# Nanobody design against a Streptomyces STAS domain protein

The target is a STAS domain-containing protein from Streptomyces.

Target sequence: MPLRGRPGARLSGSCDLDTRQALSSALGVVAGMPGAVVHLDLSTVPFCDAASVAALVRASAALSGQGRRLLLHDPPYSLRKVVEVFPEECAALEVAA

Starting nanobody, numbered sequentially along the chain: EVQLVESGGGVVQPGGSLRLSCAASGFTSGFYPTYWYRQAAGIERELIASILDDGYAYYVKSVKGRFTISRDNSENTMYLQMNSLRAEDTGLYYCATSEITRRSFEFRDHWGQGTLVTVSS

Backbone model:
Amino acid sequence: MPLRGRPGARLSGSCDLDTRQALSSALGVVAGMPGAVVHLDLSTVPFCDAASVAALVRASAALSGQGRRLLLHDPPYSLRKVVEVFPEECAALEVAA
Amino acid sequence: EVQLVESGGGVVQPGGSLRLSCAASGFTSGFYPTYWYRQAAGIERELIASILDDGYAYYVKSVKGRFTISRDNSENTMYLQMNSLRAEDTGLYYCATSEITRRSFEFRDHWGQGTLVTVSS
């Protein structure tokens, strides 16, 4: 579901072991959106496991290889914790200020 | 190899309590978020609770306030305290984890075999 006025999407529900394939499909859609910056709103994602964070890292890296950016908005604490524990592995992630 | 073993399931009356345990072994890294899922007959498996290595816990709405997840890092064991049990809580309860290694940032899912909880009068 694209964000009004800019390329991006809002995710809803938890990102966990059972929803991982749905996340992968959503990231494929997001990667196909136009623009130098693609926005991903995580404000309605209450939990995101480490494997889901890795999928976000891969999506961000893929966009970066095209000269584009994936910008995460309002990620849950669980995502921030993964970045804290694995800072080098999550270097491609970009969280909006 | 990571192994997860659940225990503590049984038959209990409505309003009763049970404490489930999930004993974990074989981890090679220090970060392993842990989950409880449940599956009733004829229904898709659902996440009900999770806990991070620092003790931060997440609960779905249907169990929040009745269930408490905790972990004992010295024994690599996670617990699910289930209070005020209802007939709809009947099901097979699994613990699970997504193991990550720092080197590859790859994940392997590990599931226990499950422990059965029956809430009946």

The structures and binding outcomes here are all predictions, with no experimental measurements behind them.

Step 1. With R102Y/F105I installed, the nanobody is predicted to be a poorer binder than the starting design, which remains the current lead. In CDR3, Arg102 rests on target Phe86, while Phe105 sits among target Ala54, Phe86, Glu89 and Cys90. The variant has no reliable pose. Isoleucine may fill that site less well than a flat ring, but either change could be responsible.

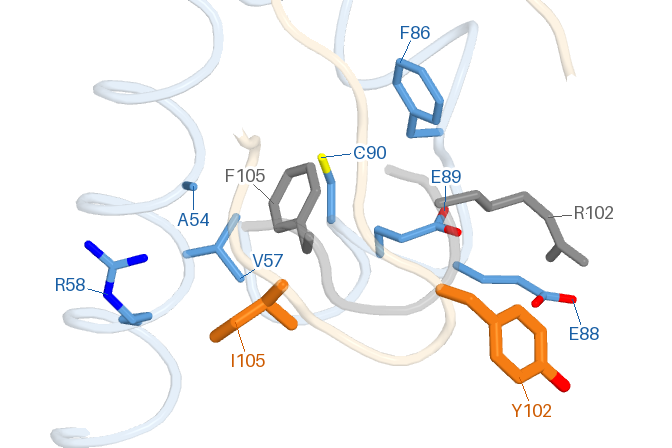
R102Y/F105I near target Ala54, Phe86, Glu89 and Cys90, with old side chains gray, new ones orange and target residues blue. Only one of the repeated predictions is pictured each time, with dashes for its possible hydrogen bonds; the description keeps to bonds found in a majority of the models.

Step 2. Should P33I/I100Y be adopted, the target is expected to be held more tightly. Pro33 in CDR1 has no steady contact, whereas Ile33 reaches target Ala50. Tyr100 in CDR3 keeps the contact with target Phe86, now between two aromatic residues. Better nonpolar packing plausibly outweighs the loss of binder Phe31 from target Val85 and Phe86, and of binder Leu52 from target Tyr77. Both changes are carried forward.

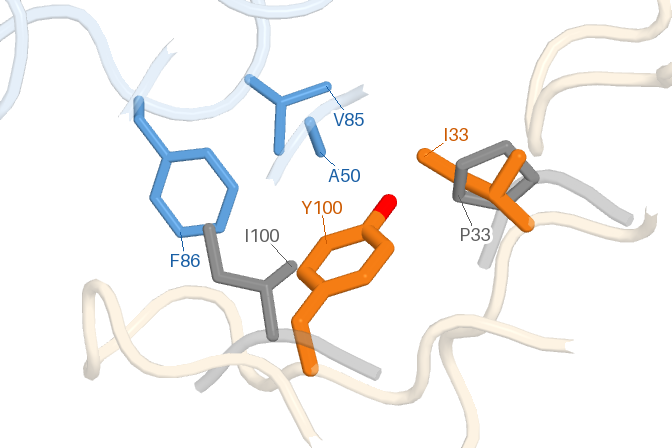
P33I/I100Y beside target Ala50, Val85 and Phe86.

Step 3. D54T/D109Y, when placed in the current lead, shifts predicted binding sharply for the worse. Binder Asp54 forms a salt bridge with target Lys81, and binder Asp109 forms one with target Arg20 while touching Leu17. Neutral replacements cannot keep those charge pairs, which may be why the variant cannot be placed with confidence. The pair is dropped.

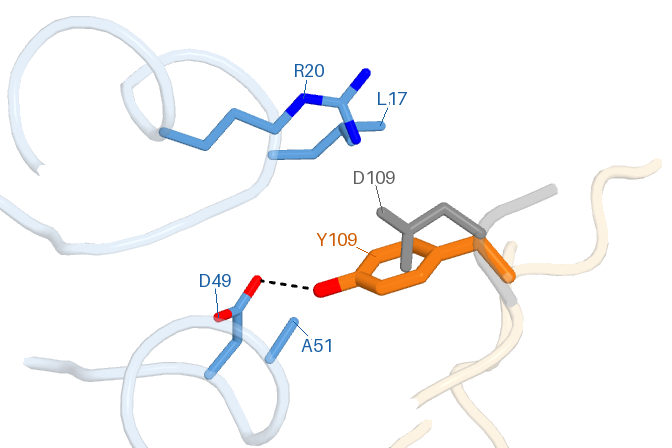
D109Y among target Leu17, Arg20, Asp49 and Ala51.

Step 4. Against the current lead, Y56P/R103P wins on predicted binding by a wide margin. Tyr56 in CDR2 lies against target Tyr77 and Ser78, contacts that Pro56 gives up. Arg103 in CDR3 has no steady partner, and Pro103 only grazes target Glu89. Binder Ile33 and Leu52 gain target Asp49 and Ala50 respectively, while binder Asp54 loses its bridge to target Lys81 and binder Tyr58 leaves target Pro46. These exchanges hardly explain so large a gain; perhaps proline stiffens one or both loops in a useful shape. This variant becomes the current lead.

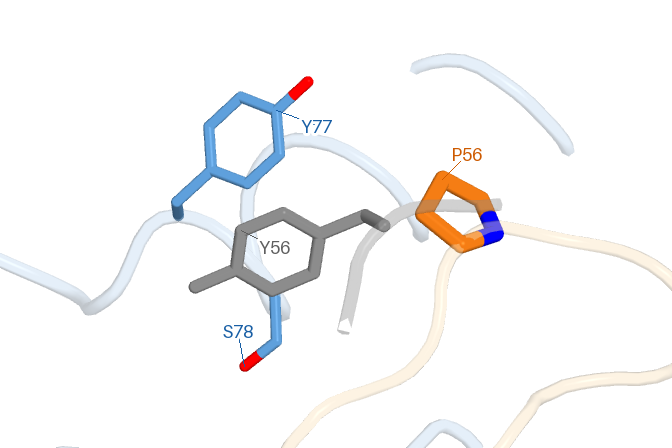
Y56P beside target Tyr77 and Ser78.

Step 5. T97Y/Y100W is predicted to impair binding severely and is not kept. Binder position 97 only brushes target Leu17 with either side chain. Trp100 keeps target Phe86 and adds Glu89, but binder Arg102 loses both its packing against the former and its salt bridge to the latter. The larger indole may be displacing a more useful neighbor.

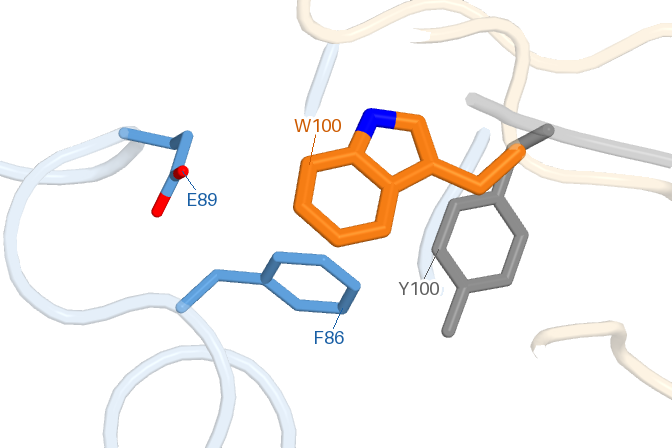
Y100W next to target Phe86 and Glu89.

Step 6. With L52M/Y100V installed, the nanobody is modelled as a far inferior binder, so the current lead stands. Leu52 in CDR2 touches target Ala50, whereas Met52 lies against target Lys81 and Val82. Val100 scarcely reaches target Phe86, suggesting that valine is too short to stand in for tyrosine, though the methionine may share the blame.

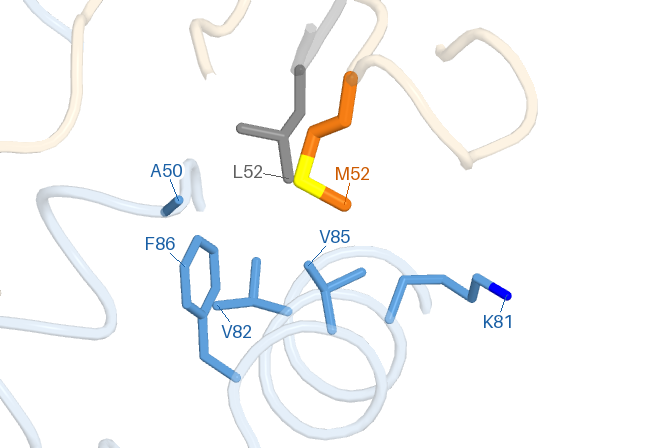
L52M with target Ala50, Lys81, Val82, Val85 and Phe86.

Step 7. Should I33F/Y58L be adopted, the predicted grip on the target becomes much weaker. Binder Phe33 keeps target Ala50 but loses the Asp49 contact that isoleucine makes, and binder Leu58 meets target Phe47 as tyrosine does. Framework Tyr37 also loses its hydrogen bond to the backbone of target Asp18, hinting that the nanobody sits differently. Neither change is kept.

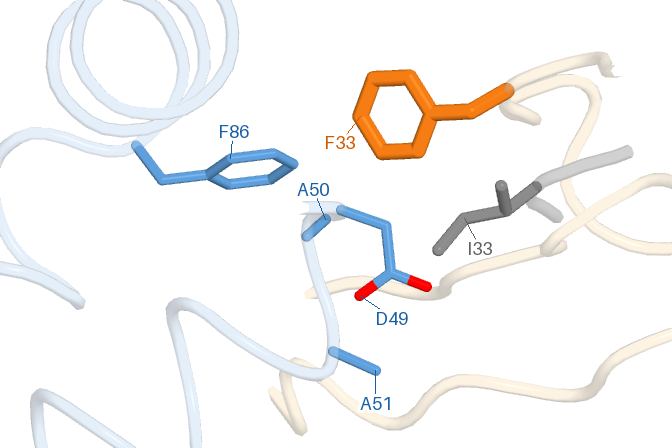
I33F near target Asp49, Ala50, Ala51 and Phe86.

Step 8. F105Y/D109F, when placed in the current lead, lowers computed binding greatly and is discarded. No trustworthy pose emerges, so only the old contacts offer clues. Phe109 cannot replace the binder's salt bridge to target Arg20, and Tyr105 would bring a hydroxyl into the largely nonpolar site around target Ala54, Phe86 and Cys90.

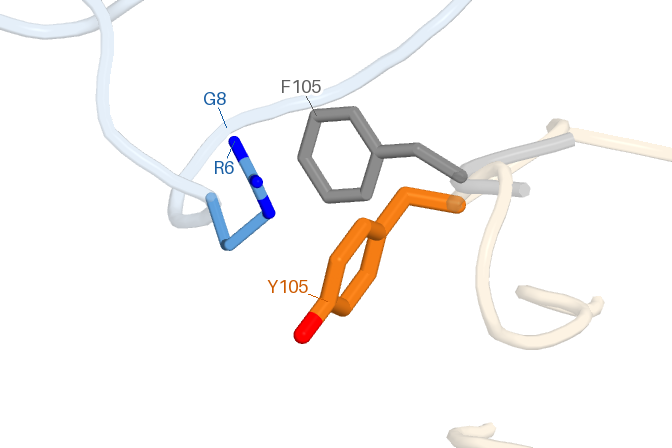
F105Y, with the old binder laid onto the new pose, near target Arg6 and Gly8.

Step 9. Against the current lead, S104R/D109E loses heavily on predicted binding and is set aside. Neither serine nor arginine at binder position 104 has a steady contact, and Glu109 preserves both the packing against target Leu17 and the bridge to Arg20. The local contacts therefore do not explain the loss. Elsewhere, binder Tyr37 loses its backbone bond to target Asp18, and binder Leu52 and Arg102 leave target Ala50 and Phe86 respectively.

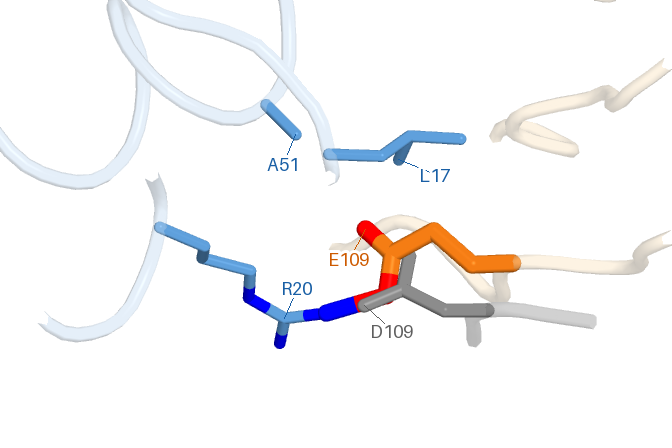
D109E beside target Leu17, Arg20 and Ala51.

Step 10. S98D/F105H is expected to impair binding badly, and the current lead is unchanged. Binder Ser98 skims target Leu17 and Arg20, while binder Phe105 occupies the site between target Ala54 and Phe86. The variant's placement is uncertain. Histidine may be too polar for that site, or a carboxylate at 98 may be costly to bury.

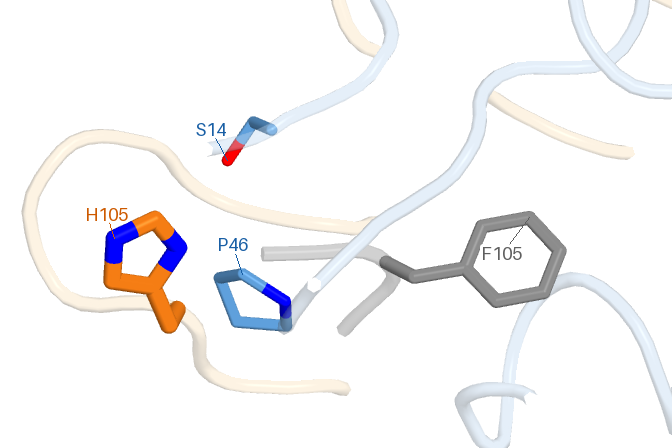
F105H, with the old binder superimposed on the new pose, near target Ser14 and Pro46.

Step 11. With Y35R/F105L installed, the nanobody is predicted to bind far less well, and the pair is dropped. Tyr35 in CDR1 lies against target Leu17 and Asp49 and hydrogen-bonds to Arg20 and Asp49. There is no dependable new pose, but Arg35 would trade that ring for a positive charge near target Arg20. Leu105 stays hydrophobic yet offers target Phe86 no aromatic face.

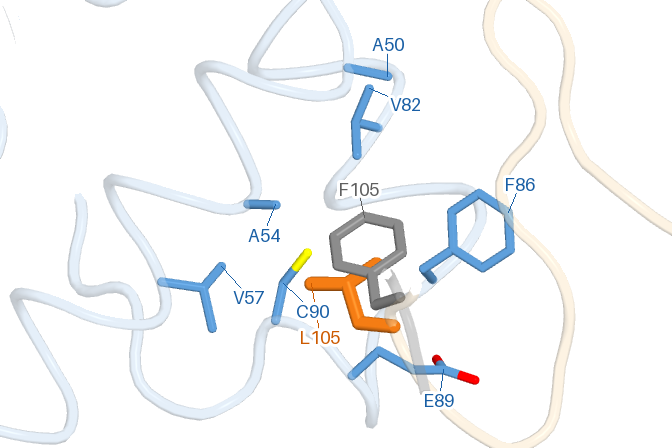
F105L among target Ala54, Val57, Phe86, Glu89 and Cys90.

Step 12. Should R102H/F107Y be adopted, the target is expected to be held much more weakly. Binder Arg102 rests on target Phe86 and pairs with Glu89, while binder Phe107 covers target Ala50, Ala51 and Ala54. The new contacts cannot be assigned reliably. A short, mostly neutral histidine would probably forfeit the salt bridge, and alanine methyl groups offer a tyrosine hydroxyl no partner. The current lead stays.

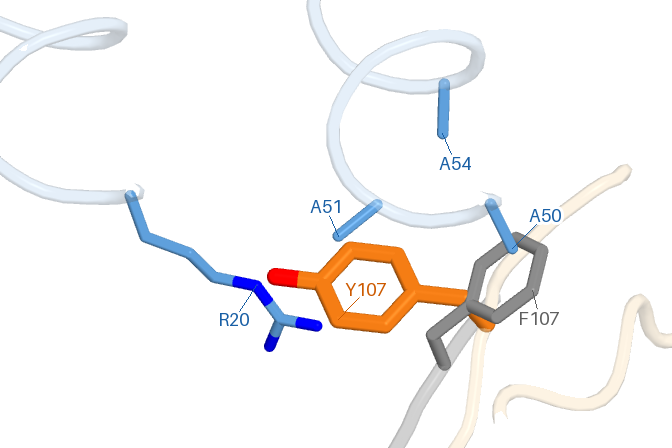
F107Y by target Arg20, Ala50, Ala51 and Ala54.

Step 13. S50A/T97L, when placed in the current lead, shifts modelled binding steeply downward and is not retained. Binder Ala50 touches target Phe47 as the serine does, and binder Leu97 loses threonine's faint contact with target Leu17. Such small differences explain little. The effect may be indirect, since binder Ile33 and Leu52 leave target Asp49 and Ala50 respectively, and binder Tyr37 loses its backbone bond to target Asp18.

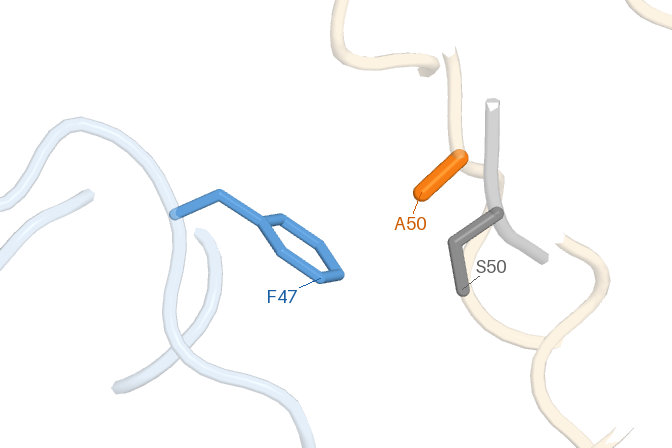
S50A next to target Phe47.

Step 14. Against the current lead, R102D/D109R is predicted to lose by a wide margin and is rejected. Binder Arg102 pairs with target Glu89, and binder Asp109 with target Arg20. The swap preserves the binder's net charge but would set like charges together at both sites, a plausible reason why no convincing pose is found.

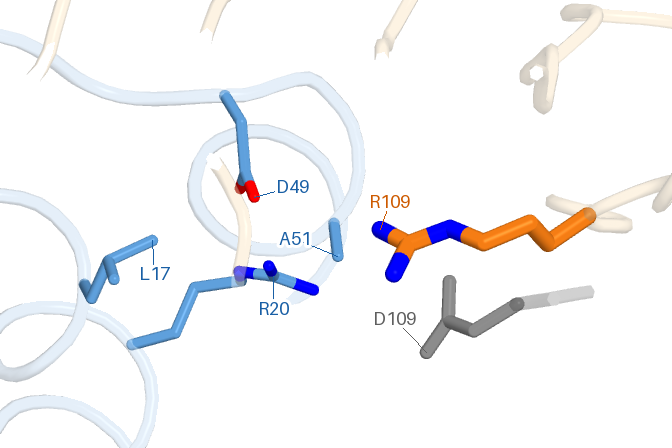
D109R among target Leu17, Arg20, Asp49 and Ala51.

Step 15. I33L/Y100W is computed to weaken binding greatly, so neither change goes forward. Binder Ile33 fits against target Asp49 and Ala50, and binder Tyr100 against target Phe86; where their replacements sit is uncertain. Trp100 also appears in step 5, which casts suspicion on its bulk, but leucine's different branching could matter too.

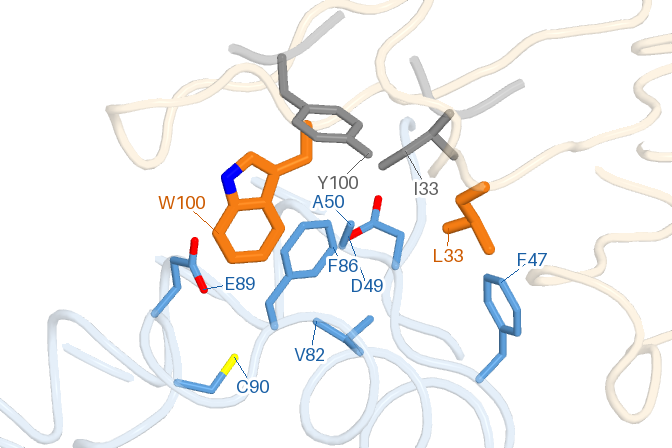
I33L/Y100W with target Asp49, Ala50, Phe86 and Glu89.

Step 16. With Y35Q/D109L installed, the nanobody is expected to be a much poorer binder, and the current lead holds. Binder Tyr35 and Asp109 both engage target Leu17 and Arg20, and the variant has no well-defined pose. Glutamine can hydrogen-bond but lacks the ring, while leucine can pack but lacks the charge, so the pair probably dismantles this shared network.

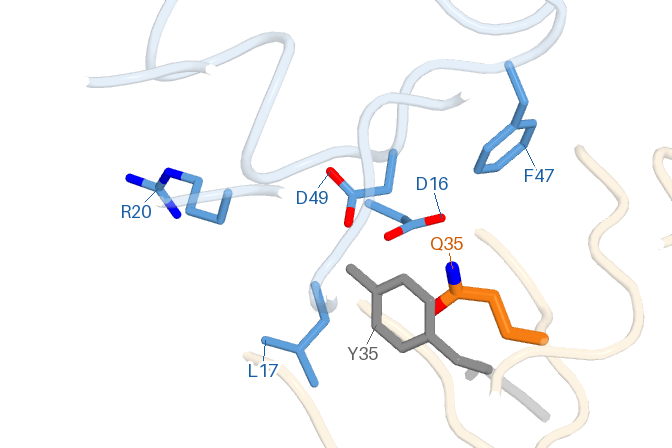
Y35Q near target Leu17, Arg20, Phe47 and Asp49.

Step 17. Should I33P/Y100I be adopted, the modelled hold on the target loosens greatly. Binder Pro33 loses target Asp49 and barely meets Ala50, while binder Ile100 still contacts target Phe86. Because this undoes step 2, it suggests that the Ile33 and Tyr100 pair still matters with the prolines of step 4 in place. The reversion is not kept.

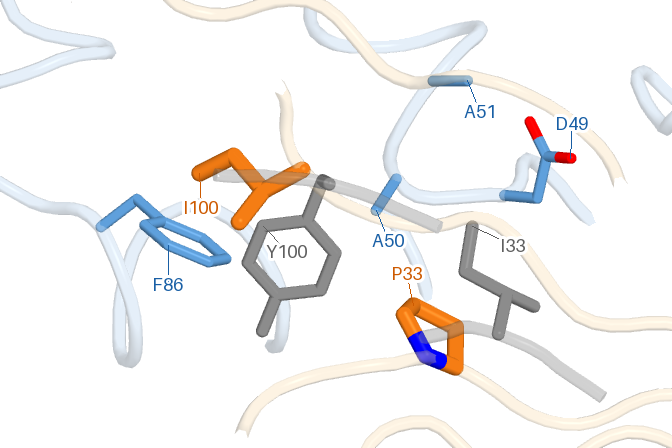
I33P/Y100I beside target Asp49, Ala50, Ala51 and Phe86.

Step 18. Y35R/D109Y, when placed in the current lead, makes predicted binding far worse and is discarded. The binder gives up the tyrosine that hydrogen-bonds to target Arg20 and Asp49, along with the carboxylate that balances that arginine. The new pose is unreliable, but an added positive charge nearby would plausibly compound the damage.

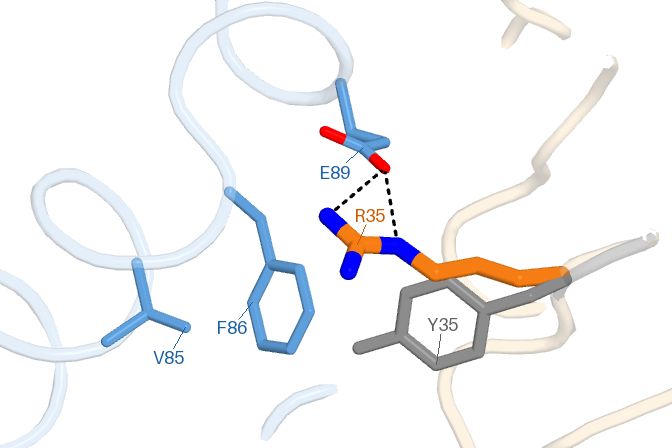
Y35R, with the old binder laid onto the new pose, near target Val85, Phe86 and Glu89.

The best design overall comes from step 4 and carries P33I/Y56P/I100Y/R103P. It is predicted to bind far better than the starting nanobody, with a confidently modelled interface.

Final sequence: EVQLVESGGGVVQPGGSLRLSCAASGFTSGFYITYWYRQAAGIERELIASILDDGPAYYVKSVKGRFTISRDNSENTMYLQMNSLRAEDTGLYYCATSEYTRPSFEFRDHWGQGTLVTVSS

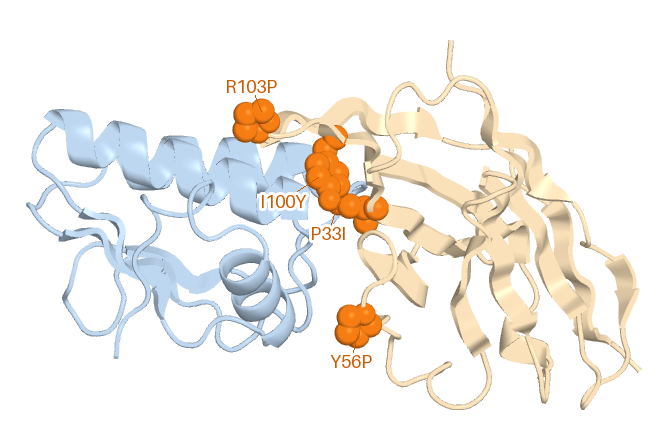
The final complex, with the target pale blue, the binder pale orange and the side chains of P33I/Y56P/I100Y/R103P as orange spheres.

The predictions favor a binder that covers the target's nonpolar surface with closely fitting side chains. Binder Ile33, Leu52 and Phe107 gather around target Ala50, while binder Tyr100 and Phe105 bring aromatic rings to target Phe86. Binder Leu47, Ser50 and Tyr58 meet target Phe47. Prolines at binder positions 56 and 103 are favored as a pair, possibly for loop shape, since they hardly touch the target.

Around that packing, the models favor complementary charges: binder Asp109 against target Arg20, binder Arg102 against target Glu89, and binder Arg45 against target Asp18. Binder Tyr35 supplies both a ring and hydrogen bonds near target Arg20 and Asp49. Framework Tyr37 and Trp111 hold the target loop from Asp16 to Asp18, though neither is varied here.

The predictions argue against removing the acid at binder position 109, replacing Tyr35, Arg102 or Phe105, or resizing the side chains at 33 and 100. Extra contact alone is a poor guide, since binder Phe31 regains target Phe86 in several much poorer variants. Every step changes two residues together, so these preferences for individual positions remain inferences, best supported at 105 and 109, where many different replacements all accompany weaker predicted binding.